Designing a nanobody against the flagellar protein FliT

The target is FliT from Gammaproteobacteria, with this sequence: MSKPENHDKSITDQWISWKKILDASQQLVQLAEQKNWSRLERLQQDRDQLIEQFFLAQPHPELISKIQSDIKTICDQDRKIIQMVEKNREQLGAEAQRLKSMKNRIQQYVSTEKS

The starting nanobody, numbered sequentially along its chain, is: QVQLVESGGGSVQAGGSLRLSCVASGDLSSMNAVGWFRQAPGKEREGVAALDVGDGSTYYADSVKGRFTVSLDNAKNTVYLQMNSLKPEDTALYYCAAMKEPGFTLFYPEDYDYWGQGTQVTVSA

Modelled complex:
């Protein structure tokens, strides 16, 4: 793999790193849609670490407008992921409550039949 | 060394369907991921669809989500791309690829070790 020979290597390196963050954010949405929560948790940690590392240095001025727009997209994507997680927790809670109610009804029938 | 050979490309009118196949010389079940990339003239190569071999999760570019389906047949050592509702903007050279070691994302071409020669898909209006 040849090294880049352009006029501004720092722009190219920053763009490559930023694109990895964007790709990860798109994959996080699809992991949430597929309810693959364990992979979602791992990728989210890795993406957030990459975001922290990216912003240790100031972004190149030519990339700032693109990055600002992409941050809005990432925030919207993260908001959707939170909604999917919340919906899944509510559905699991409702299912557990129905199972508990049925168990109690069965136990009442067993107790009544002993007489 | 794994060799990948694509087939199934061709010309189709908008709204049509195509199924791409990619037969591998090596065992795809030992890979971390398999996927499809595409490159239109004057554009950078982009991820289209990928499959994590370990857990079966699939990933799609937003532009093809709901229209394309990636799948892996381990018995035939073949990865497929079913392309429905094709649009003129889907016109590109389509590449099959396989990733041996875990990468950061499934759409980063530099993490893929094995590549096919490409098969042309042309969608006319």
């Amino acid at each position: 793999m040849s090294k880049p020979e352009n006029h501004d290597k720092s722009i190219t390196d920053q763009w490559i790193s930023w694109k990895k963050i964007l790709d990860a954010s798109q994959q996080l949405v699809q992991l949430a849609e597929q309810k693959n929560w364990s992979r979602l948790e791992r990728l989210q940690q890795d993406r957030d670490q990459l975001i922290e590392q990216f912003f240790l240095a100031q972004p190149h001025p030519e990339l700032i407008s693109k990055i600002q727009s992409d941050i809005k997209t990432i925030c919207d994507q993260d908001r959707k992921i939170i909604q999917m997680v919340e919906k899944n927790r509510e559905q699991l809670g409702a299912e557990a409550q129905r199972l508990k109610s049925m168990k109690n009804r069965i136990q009442q029938y067993v107790s009544t039949e002993k007489s | 060394q794994v060799q990948l050979v694509e087939s199934g490309g061709g010309s189709v009118q908008a709204g049509g369907s195509l199924r791409l196949s990619c037969v591998a010389s090596g065992d795809l079940s030992s890979m971390n991921a398999v996927g499809w990339f595409r490159q239109a003239p004057g554009k950078e190569r982009e991820g289209v669809a990928a499959l994590d071999v370990g857990d079966g999760s699939t990933y799609y570019a937003d532009s093809v989500k709901g229209r394309f389906t990636v799948s892996l047949d381990n018995a035939k050592n073949t990865v497929y791309l079913q392309m429905n509702s094709l649009k003129p903007e889907d016109t590109a050279l389509y590449y099959c690829a396989a990733m041996k070691e875990p990468g950061f994302t499934l759409f980063y071409p530099e993490d893929y070790d094995y590549w096919g020669q490409g098969t042309q898909v042309t969608v006319s209006a």

All structures and binding effects described here are computed predictions, not measurements.

The first round tries F104Y in the binder's CDR3, which the prediction says makes the binder far worse at holding the target. F104 lies against the target's K20, A24, D46 and L50, whereas the variant cannot be placed reliably. Tyrosine adds only a hydroxyl, so a polar tip may be unwelcome in this partly greasy patch. The starting design remains the incumbent, the best so far.

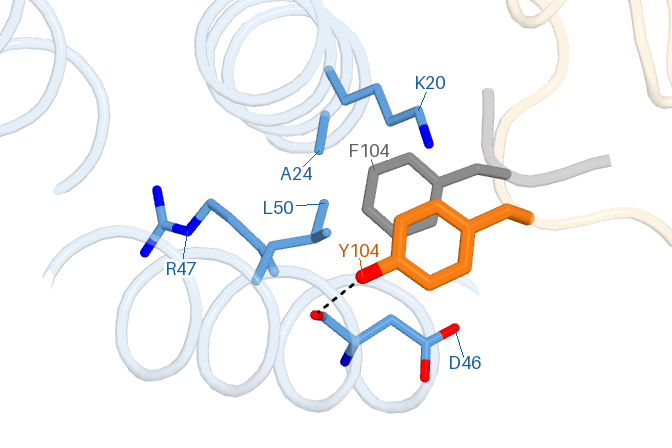
F104Y beside target K20, A24, D46 and L50, with the old side chain gray, the new one orange and target residues blue. In every panel, a dashed line is a polar contact in that particular model; the text counts only contacts that most of the models share.

Next comes F104N, and predicted affinity is reduced. Again no dependable binding arrangement emerges. A small amide probably cannot cover the target's A24 and L50 as a phenyl ring does, though nothing in the contacts explains why it costs less than tyrosine.

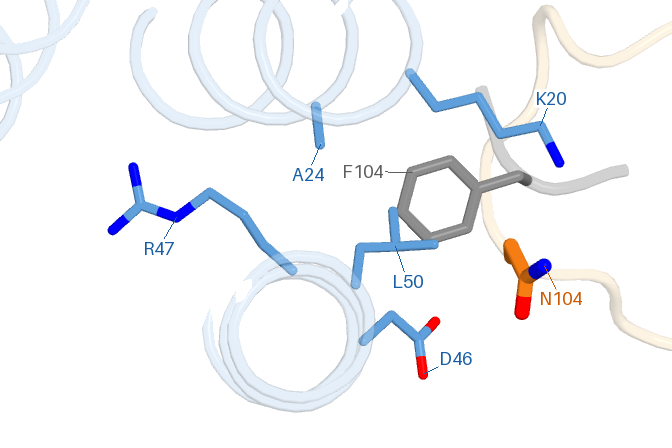
F104N with target K20, A24, D46, R47 and L50.

For the D55T variant, in CDR2, computed affinity declines steeply. D55 hydrogen-bonds to the target's N36 and forms a salt bridge with its R39. Threonine is uncharged and cannot make that bridge, which may be why the variant's placement is uncertain.

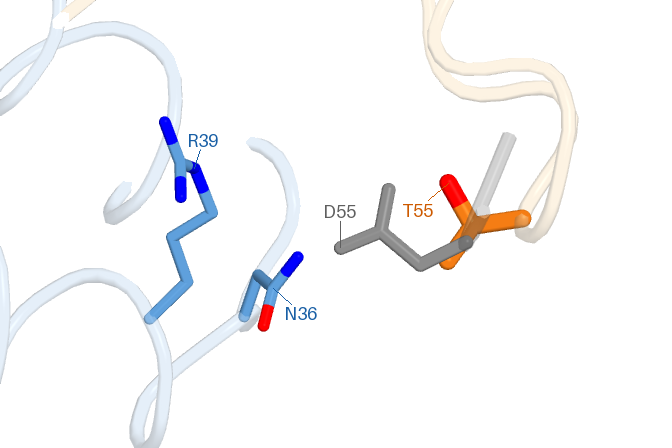
D55T near target N36 and R39.

According to the prediction, E110D in CDR3 leaves the binder no better or worse at holding the target. Neither acid makes a lasting contact here, and a new hydrogen bond from binder Y59 to target Q26 brings no evident benefit. The incumbent stays.

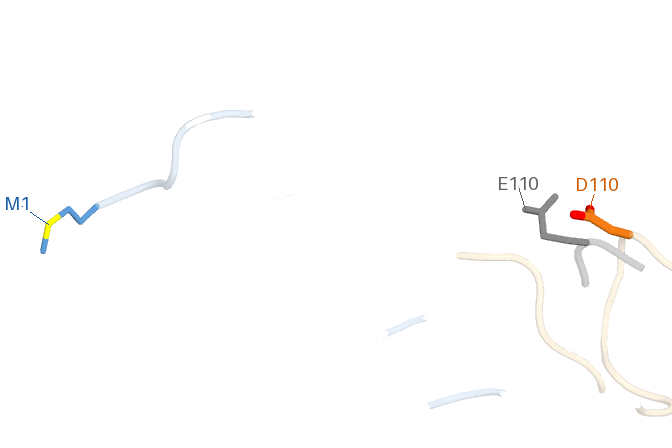
E110D shown with target M1.

After D52E, S57G and F104R together, predicted affinity is greatly reduced, and the complex is poorly defined. In the incumbent, D52 pairs with target R39 and S57 hydrogen-bonds to target N36. This round lengthens the acid, removes the hydroxyl and puts a charge where F104 meets nonpolar surface. Any of these could be responsible.

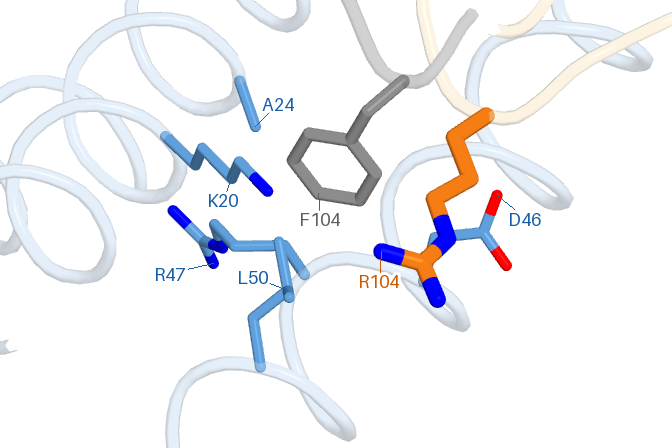
F104R among target K20, A24, D46, R47 and L50.

With T58D, Y59T and F107Q, modelled affinity declines sharply. In CDR2, the T58 backbone bonds to target Q34 and Y59 rests on target Q27 and L31, while F107 in CDR3 grazes target D23 and Q27. The variant has no trustworthy placement. Trading aromatic rings for smaller polar groups plausibly sacrifices packing, but the individual effects cannot be separated.

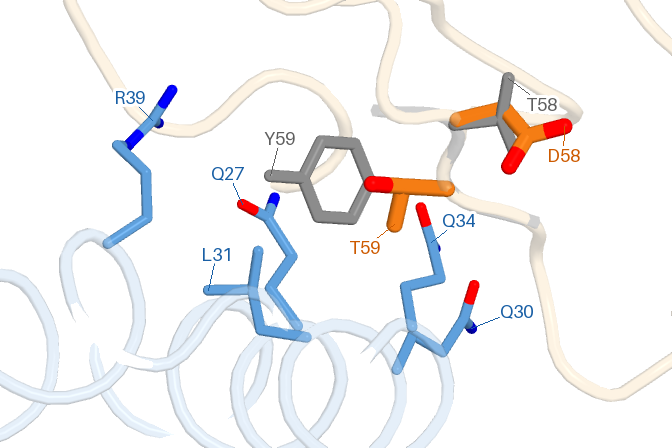
Y59T and T58D, laid onto the earlier design's pose, with target Q27, Q30, L31, Q34 and R39.

Y59F is predicted to make the binder better at holding the target. The ring still rests on target Q27 and L31. Elsewhere, binder D52 now packs against target R39, and the binder's L106 backbone loses its hydrogen bond to Q27. The likely lesson is that the ring does the useful work and its hydroxyl is unnecessary beside a leucine. This variant becomes the incumbent.

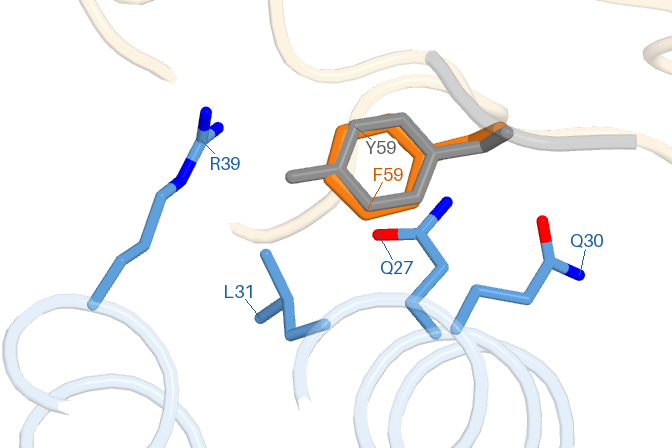
Y59F beside target Q27, Q30, L31 and R39.

Predicted affinity after M31F, T58G and Y108V is essentially unchanged. Binder position 31, in CDR1, has no stable contact either way. In CDR3, V108 reaches target K19 as well as the K20 that tyrosine touched. However, G58 lacks the backbone bond to target Q34, and binder D55 and S57 lose their bonds to target N36. Gains and losses may cancel, and the incumbent stands.

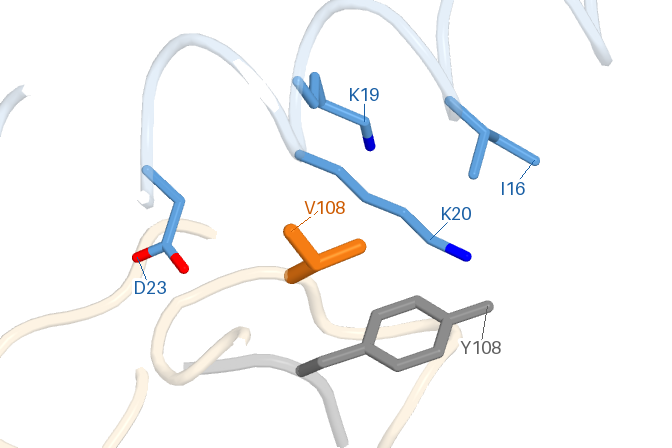
Y108V with target I16, K19, K20 and D23.

For the P102R variant, in CDR3, computed affinity holds steady. Proline has no persistent contact, and arginine brings a positive charge close to the target's R39. That should be repulsive, but a long, flexible side chain may be able to escape most of the cost. The substitution is not kept.

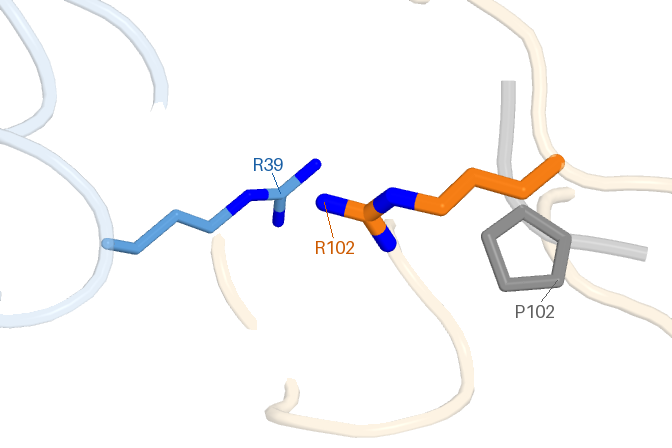
P102R near target R39.

Combining D55L, S57D and F104L makes the binder far worse at holding the target in the prediction, with no convincing docked arrangement. The round removes the D55 salt bridge to target R39, adds an acid nearby and takes away the ring at 104. Earlier single substitutions at binder positions 55 and 104 were costly, so either is a reasonable suspect.

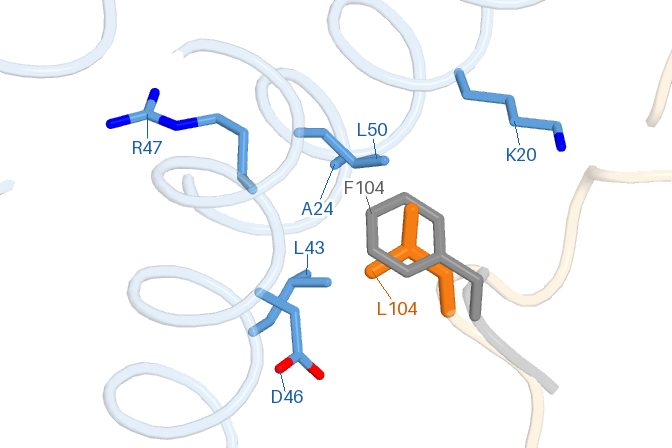
F104L among target K20, A24, L43, D46, R47 and L50.

Following F107M, expected affinity is reduced. Both side chains only brush the target's D23 and Q27, so the contacts do not explain the loss. Perhaps the rigid ring helps to shape CDR3.

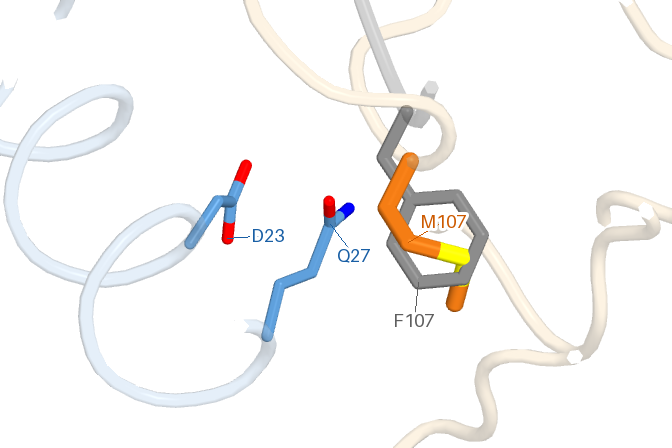
F107M beside target D23 and Q27.

For the variant carrying M31F, L106A and Y108V, predicted affinity improves greatly. Binder F31 makes no regular contact. Where L106 only skimmed target Q27 and R39, A106 packs against Q27 and bonds through its backbone to target D23. V108 extends its reach from target K20 to K19 and D23. The binder's F104 backbone also gains a bond to Q27, while its Y60 backbone loses one to Q26.

Smaller side chains may let CDR3 settle closer to the target helix. M31F and Y108V gave no net gain alongside T58G, which points toward L106A, but T58G could have masked their benefit. All three substitutions pass into the new incumbent.

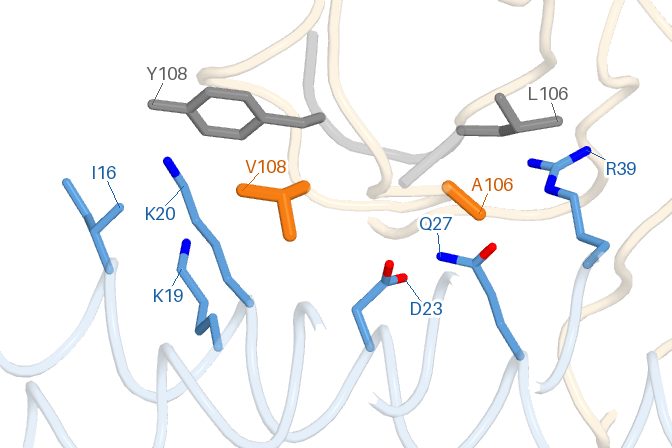
Y108V and L106A with target I16, K19, K20, D23, Q27 and R39.

According to the prediction, F59W makes the binder worse at holding the target. Tryptophan covers the same target residues as phenylalanine, Q27, Q30 and L31, but binder T58 loses its backbone bond to Q34 and D52 stops packing against R39. The larger ring probably nudges CDR2 out of position.

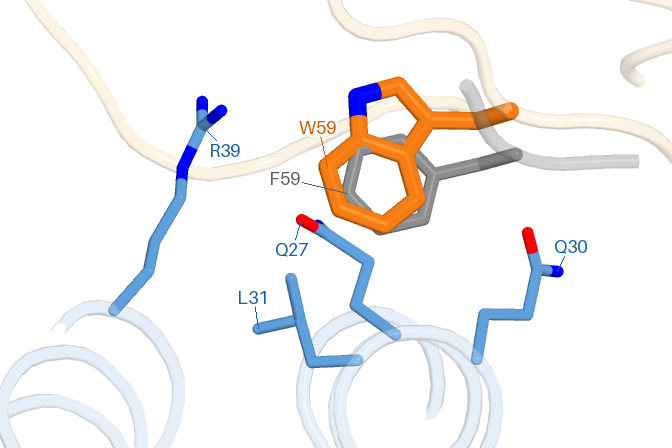
F59W against target Q27, Q30, L31 and R39.

Modelled affinity after D52E, F59L and F104W is much reduced. E52 retains the salt bridge to target R39 but not the packing, and L59 no longer reaches target L31. W104 adds contact with target K20 and L50 while giving up D46. Blame cannot be assigned, but the extra reach of tryptophan evidently does not rescue the combination.

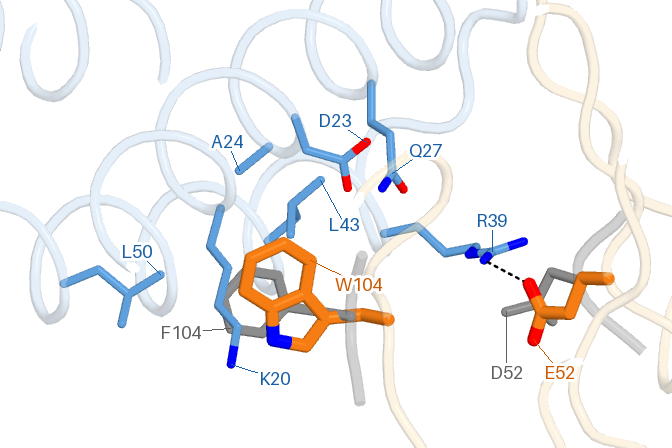
F104W and D52E with target K20, D23, A24, Q27, R39, L43 and L50.

For the F107Y variant, predicted affinity declines. Tyrosine keeps the backbone bond to target D23, packs against D23 and Q26, and hydrogen-bonds to Q30. Meanwhile, binder F104 leaves target A24 and L43 and swaps its backbone bond to Q27 for packing. The loop appears to shift, though whether that causes the loss is uncertain. A residue can gain contacts while the design as a whole fares worse.

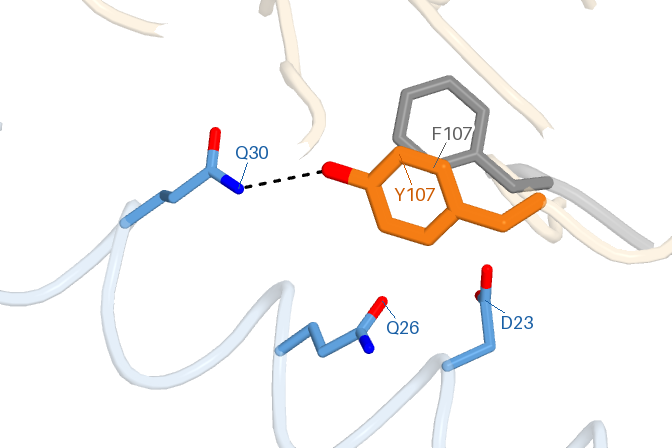
F107Y beside target D23, Q26 and Q30.

D52G is predicted to leave the binder no better or worse at holding the target. Glycine gives up both the packing and the salt bridge with target R39, so these seem dispensable, perhaps because binder D55 can still pair with that arginine. Compare the heavy cost of D55T: acids that share a partner need not matter equally. The incumbent keeps D52.

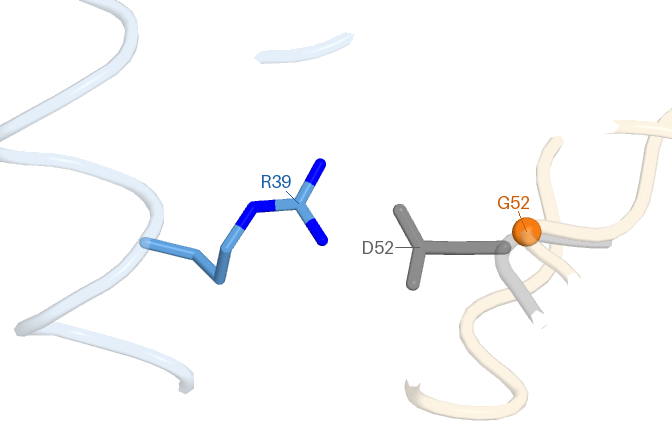
D52G near target R39.

With T105R in CDR3, computed affinity is greatly reduced. Threonine sits against the target's K20, and the arginine variant finds no reliable placement. A bulky positive side chain next to a lysine plausibly brings both crowding and repulsion.

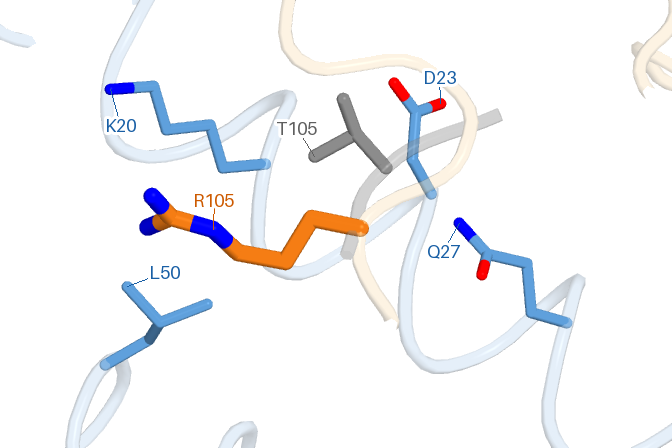
T105R with target K20, D23, Q27 and L50.

For the S57V variant, predicted affinity improves. Serine by now touches target Q34, N36 and R39 only lightly, and valine does the same while also brushing L31. A small nonpolar group may suit the edge of that leucine, although such faint contact is a thin explanation. Binder F104 shifts much as it did with F107Y, so that movement cannot by itself account for either result. S57V joins the incumbent.

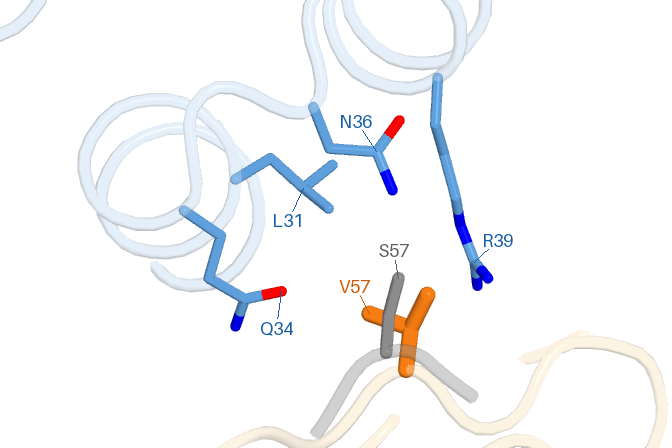
S57V among target L31, Q34, N36 and R39.

Together, T105R, A106K and P109D make the binder far worse at holding the target, according to the prediction. In the incumbent's CDR3, T105 lightly touches target K20, D23 and Q27, the A106 backbone bonds to D23, and P109 grazes K19. The variant's position is unresolved. T105R was very costly alone and may suffice here, so little can be inferred about the other substitutions.

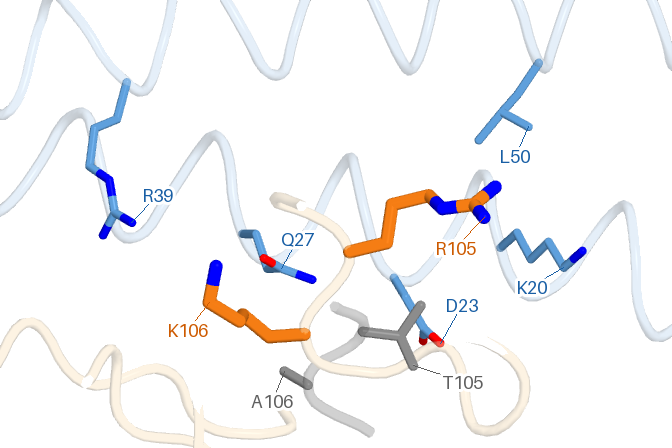
A106K and T105R with target K20, D23, Q27, R39 and L50.

The best design overall carries M31F, S57V, Y59F, L106A and Y108V. It is predicted to bind far better than the starting nanobody, and its interface is modelled with confidence.

Its sequence is: QVQLVESGGGSVQAGGSLRLSCVASGDLSSFNAVGWFRQAPGKEREGVAALDVGDGVTFYADSVKGRFTVSLDNAKNTVYLQMNSLKPEDTALYYCAAMKEPGFTAFVPEDYDYWGQGTQVTVSA

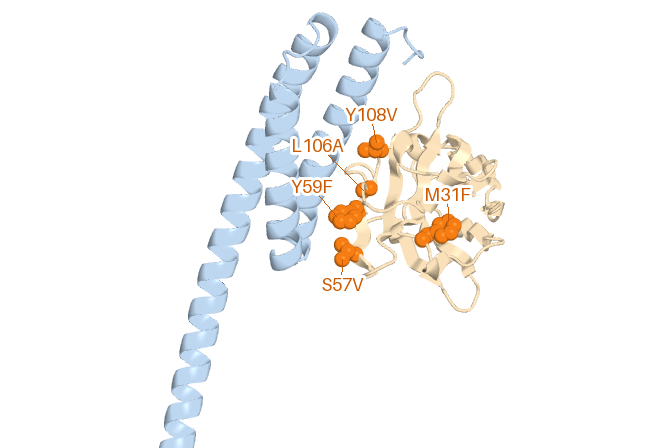
The final complex, with the target pale blue, the binder pale orange and the side chains that differ from the start as orange spheres.

The predictions favor a binder that follows the target's helical surface from I16 to Q34 and also engages R39. In CDR2, they favor aspartate at 55 to pair with that arginine, while the acid at 52 appears optional. Phenylalanine at 59 covers target Q27, Q30 and L31 and is preferred to tyrosine or tryptophan, and valine is preferred to serine at 57. The backbones of binder T58 and Y60 bond to target Q34 and Q30, and framework K65 pairs with target E33.

In CDR3, the predictions favor phenylalanine at 104 and 107, with compact side chains at 105, 106 and 108, the last two supported only in combination. The backbones of binder A106 and F107 bond to target D23, and V108 lies against target K19, K20 and D23. In the final model, binder E110 rests on target I16 and pairs with K19, while D111 pairs with K20, though no round establishes their value. The changes to avoid, on these predictions, are removing the charge at 55, enlarging the ring at 59, replacing either of these CDR3 phenylalanines, even with tyrosine, and placing arginine at 105 beside the target's K20.